# Tuning a minibinder against an anti-sigma factor antagonist

The target is an anti-sigma factor antagonist from Streptosporangiales.

Target sequence: MRTNNLPPPVPEAPDPVRGGPGSVAEGLTTRRLAGHTVIALHGDLDIATAPDVRERLIAALRRATAPVIIDLSGVTFCDANGLALLIAARRRARHDGLGLVLAAPRPPMVKLLRITGLHRAFTVHPTLAEARRHRKPATRPATSPTAIG

Starting binder: MMSEEKFERIEAILRRLIDRIAEVEDDFQAEAEMLAELAMKAIREYRENPNEESKKDFRLIAKMVLQFLRNSKNPEIRSLARYLEEVLKILN

Predicted starting complex, target first:
């Protein structure tokens, strides 16, 4: 009677959980940190990629419980499809009362945000480090009573 | 050389476009509407400070919105691309 293991291991690239608390997905990486969440976008944001990245970005925003930084340092190209996903993210964040800022856009995207006027619709930090320094923990009840006075 | 009449025509076309987008049921309706609003802001900035740079900026944004509408999977949205085609003809 033969009982050898018949199915070969399924060759897949399961994303091993990164050493951080976030998750990795194609085109988008999420890291949940104390007091904020970093969502990093990667690659081109165009007609071929933006619809899938948009879906994943909105899903990550729905799960976020702390202010969000969208890290744009990995975005190599952005057209109207890329702007559309940023617009969708902003609408979702505002609907949920979630803080949302952009970090580290590359020079072509900085220009695109400026000429479209979207730089006025977002808070944009030149680096991720700067965006993280300006983040506060999620709002919580006041823990100090007002002094008598 | 852009005349006030041409500016007014472009703005009127963009307003009609925005109104038409608002009437379409589509998963990307809100994005399309906002992109068209960005084009409206850009033509107003060009009108207020008319020069080659502001004209170039408006043309770039108008072409981006045109591309977004043309590439929609929704034929109702795709048909609205003709509004940006007319805008770009007036601009030339």
């Amino acid at each position: 009677m033969r009982t050898n293991n018949l199915p070969p291991p399924v060759p897949e690239a399961p994303d091993p959980v990164r050493g951080g608390p976030g998750s990795v997905a194609e085109g988008l990486t999420t890291r949940r940190l104390a007091g904020h969440t970093v969502i990093a976008l990667h690659g081109d944001l165009d007609i071929a990629t933006a619809p899938d990245v948009r879906e994943r970005l909105i899903a990550a925003l729905r799960r976020a419980t702390a202010p969000v930084i969208i890290d744009l340092s990995g975005v190599t190209f952005c057209d109207a499809n890329g702007l559309a996903l940023l617009i969708a993210a902003r609408r979702r964040a505002r609907h949920d009362g979630l803080g949302l800022v952009l970090a580290a856009p590359r020079p072509p995207m900085v220009k695109l945000l400026r000429i479209t006027g979207l730089h006025r619709a977002f808070t944009v930090h030149p680096t991720l480090a700067e965006a993280r320094r300006h983040r506060k923990p999620a709002t919580r009840p006041a823990t100090s009573p007002t002094a008598i006075g | 050389m852009m005349s006030e009449e041409k500016f007014e025509r472009i703005e009127a076309i963009l307003r009609r476009l925005i109104d038409r987008i608002a009437e379409v049921e589509d998963d990307f309706q809100a994005e399309a509407e906002m992109l068209a609003e960005l084009a409206m802001k850009a033509i107003r900035e060009y009108r207020e400070n008319p020069n080659e740079e502001s004209k170039k900026d408006f043309r770039l944004i108008a072409k981006m919105v045109l591309q977004f509408l043309r590439n929609s999977k929704n034929p109702e949205i795709r048909s609205l691309a003709r509004y940006l085609e007319e805008v770009l003809k007036i601009l030339n």

Every structure and outcome here is a computed prediction, not something measured at the bench.

## Design 1: E31M/L35T/E45A

In the predictions, E31M/L35T/E45A seems to hurt. The binder gives up salt bridges from E31 to target R54 and from E45 to target R120. L35 sat against the target's hydrophobic L83 and I87, while the smaller threonine only grazes target A80 and A84. Any of these losses could matter, so we keep the starting binder as the baseline.

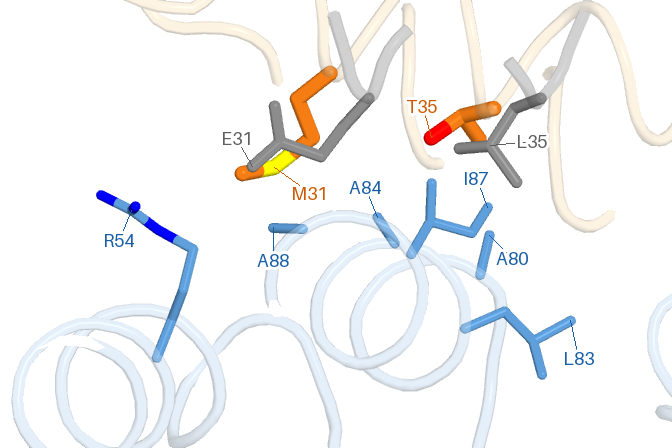
E31M and L35T near target R54, L83 and I87, with old side chains gray, new ones orange and target residues blue. Here and below, any dashes link polar atoms that lie close in one sampled model; the description keeps to bonds found in a majority of the models.

## Design 2: E31L/Q67M

Versus the baseline, E31L/Q67M is predicted to be a much weaker binder. The model cannot place it reliably. Binder Q67 only brushed target D79, so the likelier culprit is leucine's inability to replace the E31 salt bridge to target R54.

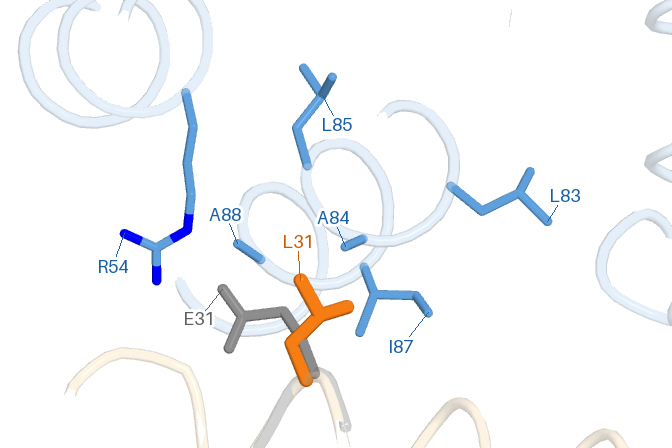
E31L, laid onto the earlier pose, near target R54, A84 and A88.

## Design 3: A42R

With A42R, we get a better predicted binder. The alanine, on the binder's second helix, had no lasting target contact. Arginine reaches across to hydrogen-bond with the backbone of target R114 and I115, plausibly adding an anchor, since its tip is a good donor for carbonyl oxygens. Binder D27 also gains a backbone hydrogen bond to target R54. This becomes the baseline.

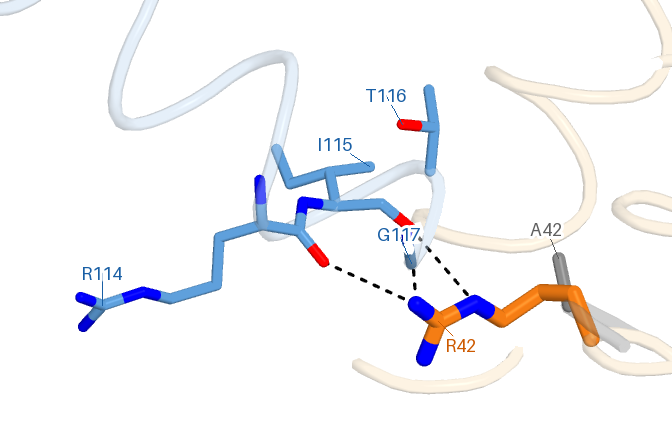
A42R beside target R114, I115, T116 and G117.

## Design 4: F28E/L35D

F28E/L35D is predicted to lower affinity sharply, and no trustworthy pose emerges. The binder's loop residue F28 rested against target R54, and L35 against target I87. Both hydrophobic side chains become acids, and aspartate seems especially ill-suited to facing an isoleucine.

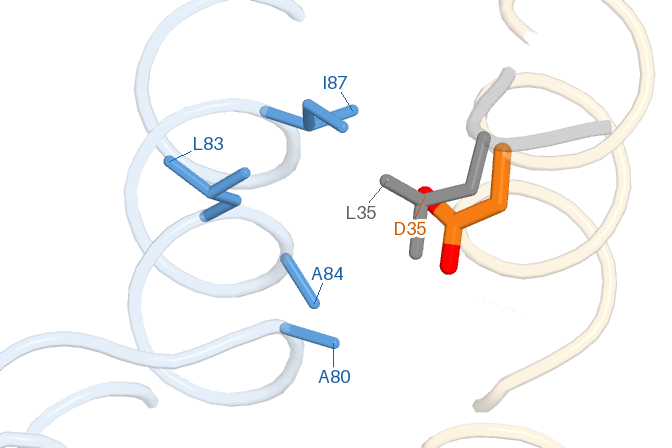
L35D, laid onto the earlier pose, near target L83 and I87.

## Design 5: D27G/M64F

D27G/M64F comes out as a large predicted setback. Binder G27 keeps the backbone hydrogen bond to target R54. F64, on the third helix, still meets target A80, L83 and L112, though no longer D79. Such modest changes don't explain the drop, but a rigid ring may fit worse than methionine, or glycine may loosen the loop.

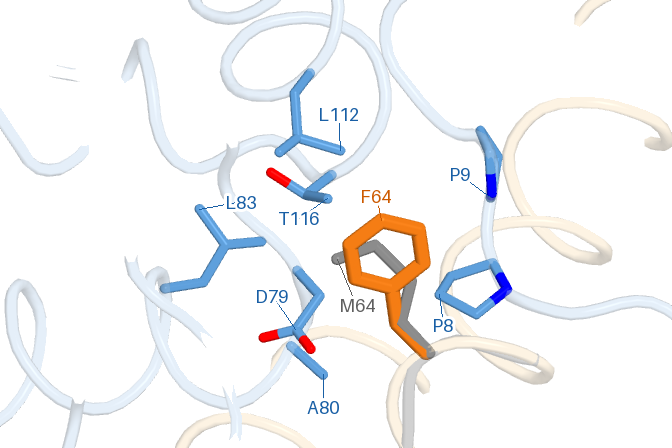
M64F near target A80, L83 and L112, with the old binder laid onto the new pose.

## Design 6: F28N/A30D/D57F/I61A

The model suggests that F28N/A30D/D57F/I61A leaves affinity far lower than before. In the baseline, these binder residues lean on target R54, R91, I115 and T116, respectively. With changes all along the interface and no dependable pose, we can't single out one swap.

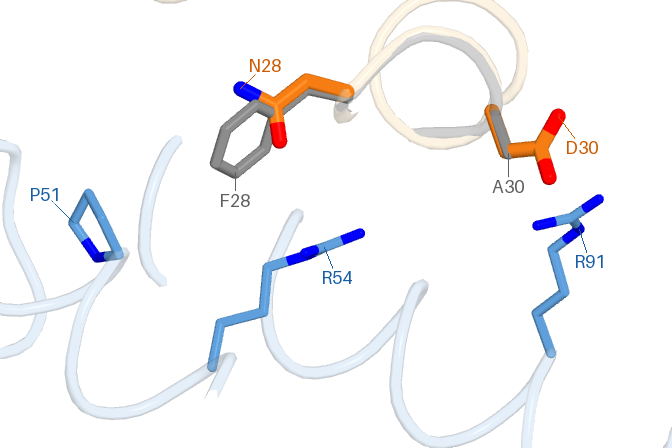
F28N and A30D, laid onto the earlier pose, near target R54 and R91.

## Design 7: I61Q

I61Q seems to hurt predicted binding badly. Like isoleucine, glutamine packs against target T116, and it adds a hydrogen bond to that residue's backbone. Binder D57 even gains a salt bridge to target R114. The contacts don't account for the result, though this spot may prefer a compact, branched side chain to a long polar one.

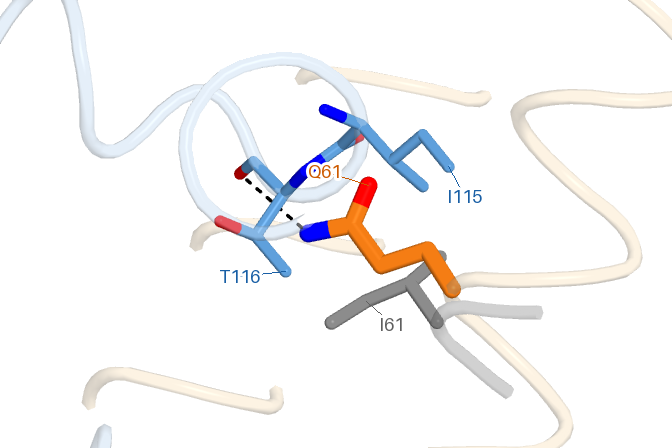
I61Q beside target I115 and T116.

## Design 8: L35I/D57E/I61K

Against the baseline, L35I/D57E/I61K is expected to bind far more weakly. Its placement is uncertain, so we only know the old contacts, with target I87, I115 and T116, respectively. Putting a charged lysine against target T116 is the most drastic swap, but the subtler ones could contribute.

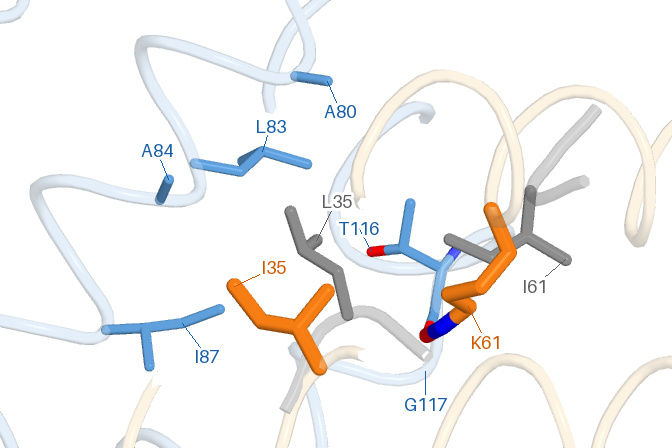
L35I and I61K near target I87 and T116.

## Design 9: E31R/M64R

E31R/M64R gives a much poorer predicted binder, with no settled pose. The first swap reverses the charge that paired with target R54. The second puts a charge where methionine nestled against target A80, L83 and L112. Either could be costly.

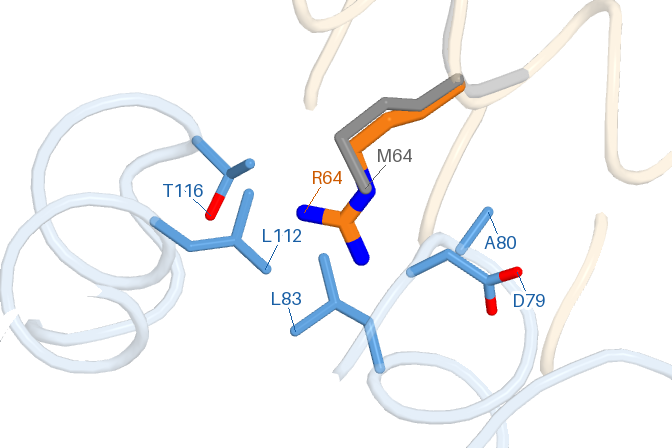
M64R, laid onto the earlier pose, near target A80, L83 and L112.

## Design 10: L35E

L35E is predicted to be strongly affinity-lowering. This swap alone leaves the model unsure where the binder sits. Leucine covered target I87, and a carboxylate there would probably have to shed water with no charged partner in return.

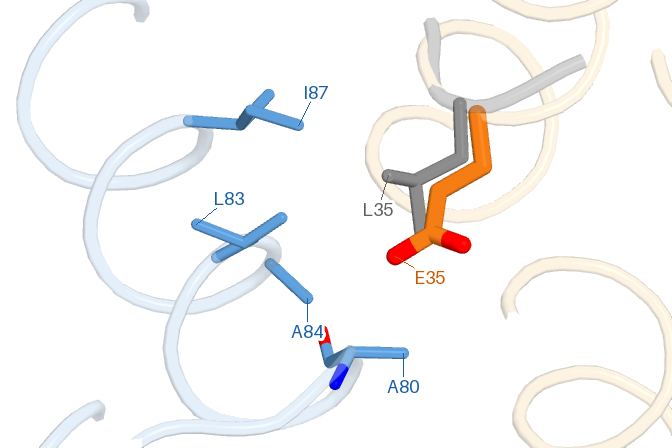
L35E, laid onto the earlier pose, near target L83, A84 and I87.

## Design 11: D27E/A30S/L35V/R42M

For D27E/A30S/L35V/R42M, the prediction is a major setback, without a credible pose. Methionine cannot make the hydrogen bonds from binder R42 to the target backbone, and valine has less reach than L35 toward target I87. Those are plausible causes, but the swaps facing target R54 and R91 can't be ruled out.

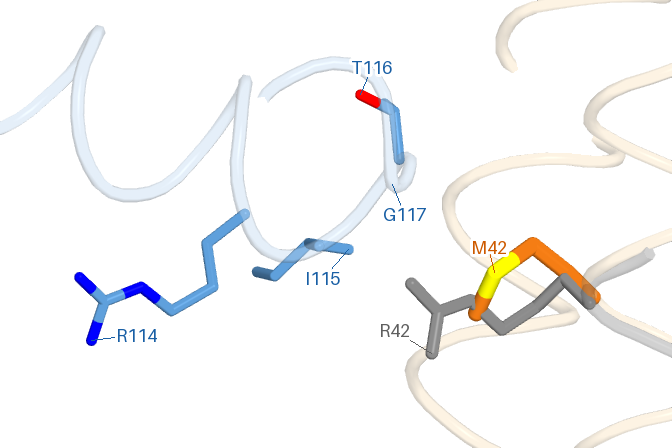
R42M, laid onto the earlier pose, near target R114 and I115.

## Design 12: F28H/E31D/R42I

The model puts the affinity of F28H/E31D/R42I far below the baseline's and finds no convincing arrangement. Binder F28 and E31 both engaged target R54. Histidine is more polar, and aspartate keeps the charge but shortens the reach. Isoleucine, meanwhile, cannot donate the hydrogen bonds that binder R42 made.

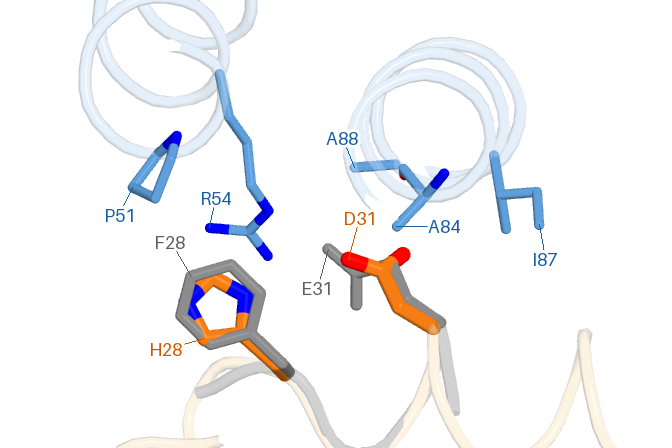
E31D and F28H, laid onto the earlier pose, near target R54, A84 and I87.

## Design 13: F68Y/N71Q

F68Y/N71Q appears to help predicted binding. Tyrosine preserves the ring's packing against target A80, N81 and A84. Glutamine stays on target I47 and, being longer than asparagine, also reaches a hydrogen bond with target N81. That bond may explain the gain, though the swaps aren't tested apart. Both join the baseline.

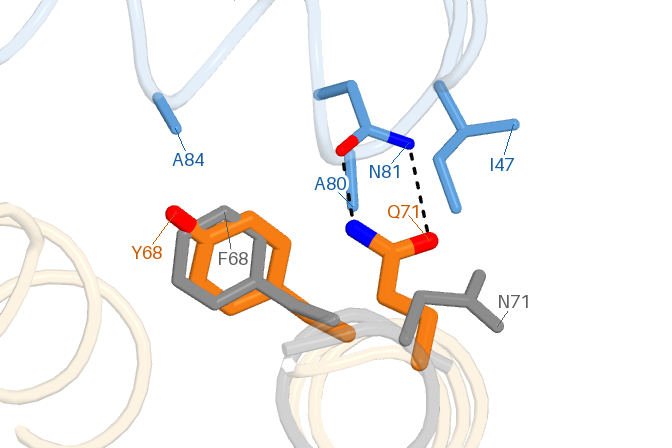
F68Y and N71Q near target I47, A80, N81 and A84.

## Design 14: D27E/M34T/E45D/M64L

Compared with the baseline, D27E/M34T/E45D/M64L is predicted to be the stronger binder. Binder E27 trades a backbone hydrogen bond for a salt bridge to target R54, and T34 stays against target I87. However, binder D45 loses the salt bridge to target R120, and L64 keeps target A80 and L112 but lets go of L83 and T116. The new charge pair may outweigh these losses. All four swaps carry forward.

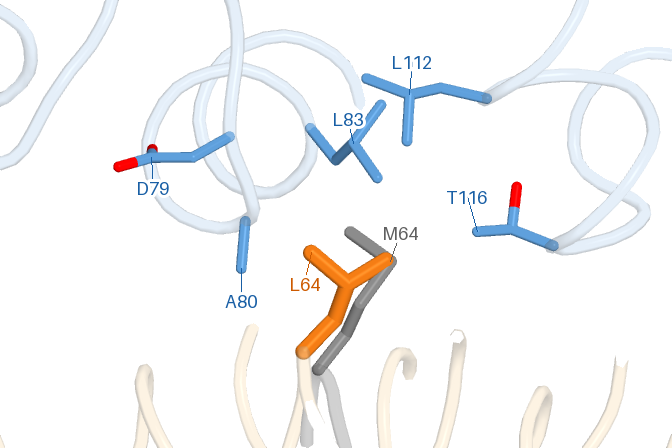
M64L near target A80, L83, L112 and T116.

## Design 15: K41R

K41R is predicted to bind about as well as the baseline. The lysine had no persistent target contact, and arginine merely brings a positive charge close to target R120, adding no obvious attraction. We keep the baseline.

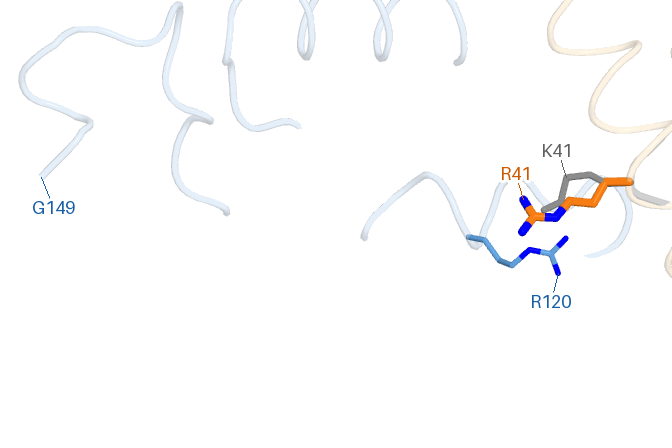
K41R near target R120 and G149.

## Design 16: K41W/I61T/L64M

K41W/I61T/L64M is predicted to enhance affinity. Tryptophan lays its broad ring against target G117, R120 and T146, which the lysine left unused. Threonine, branched like isoleucine, stays on target T116 and adds a hydrogen bond to the target's I115 backbone. Restoring methionine recovers contact with target L83 and T116. Each could contribute, and together they form the new baseline.

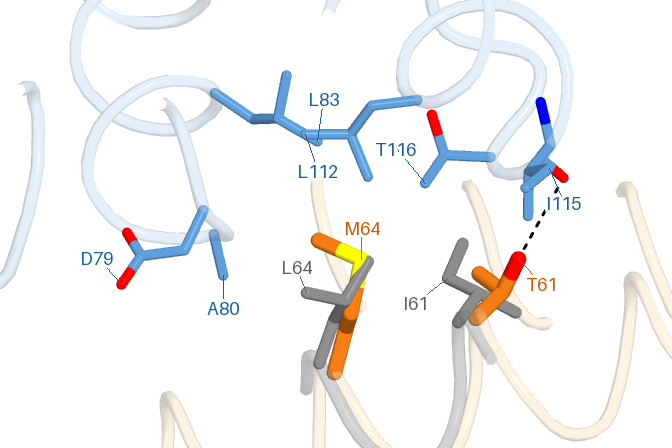
L64M and I61T near target L83, L112, I115 and T116.

## Design 17: E53L/D57G/Q71F

E53L/D57G/Q71F is a predicted step backward. Binder E53 and D57 both formed salt bridges with target R114, which leucine and glycine cannot do. Phenylalanine still touches target I47 but loses the hydrogen bond to target N81. These missing polar contacts probably explain the decline, and the baseline stands.

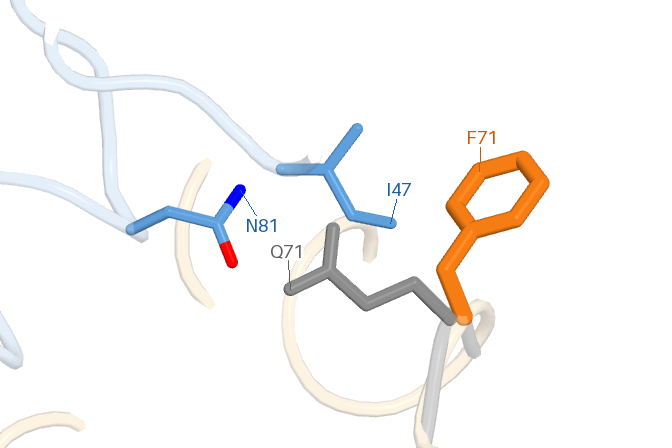
Q71F beside target I47 and N81.

## The best design

Design 16 is the best overall, with a confidently modelled interface and far better predicted binding than the start. It carries D27E/M34T/K41W/A42R/E45D/I61T/F68Y/N71Q.

Final binder: MMSEEKFERIEAILRRLIDRIAEVEDEFQAEAETLAELAMWRIRDYRENPNEESKKDFRLTAKMVLQYLRQSKNPEIRSLARYLEEVLKILN

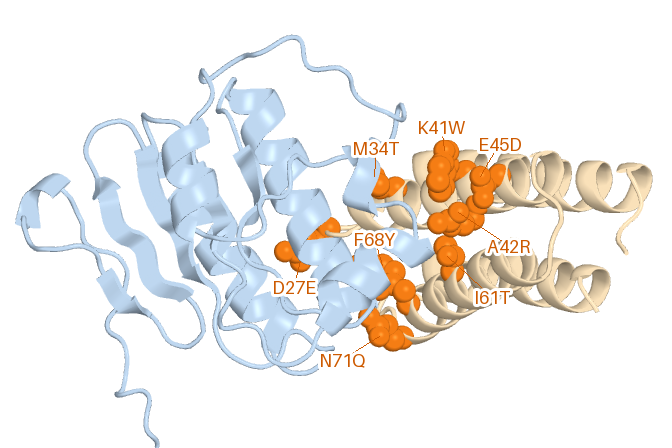
The final complex, with the target pale blue, the binder pale orange and side chains that differ from the start as orange spheres.

## What this target wants

The predictions favor a hydrophobic center, with binder L35 on target I87, flexible M64 against target A80, L83 and L112, and an aromatic ring at binder 68. Binder L38 and L60 extend this packing to target L118 and I115.

Around that center, they favor acids facing the target's arginines: binder E27 and E31 at R54, with F28 packed alongside, and binder E53 and D57 at R114. Hydrogen bonds come from binder R42 and compact T61 to the target backbone, and from binder Q71 to target N81. Binder W41 adds a broad contact near target R120. Of these additions, only R42 shows its benefit as a lone swap.

The clearest things to avoid are an acid at binder 35 and glutamine at binder 61, where a new hydrogen bond is no guarantee of a gain. Replacing binder F28, E31 or R42, or putting arginine or phenylalanine at binder 64, also looks risky, though those swaps always come with others.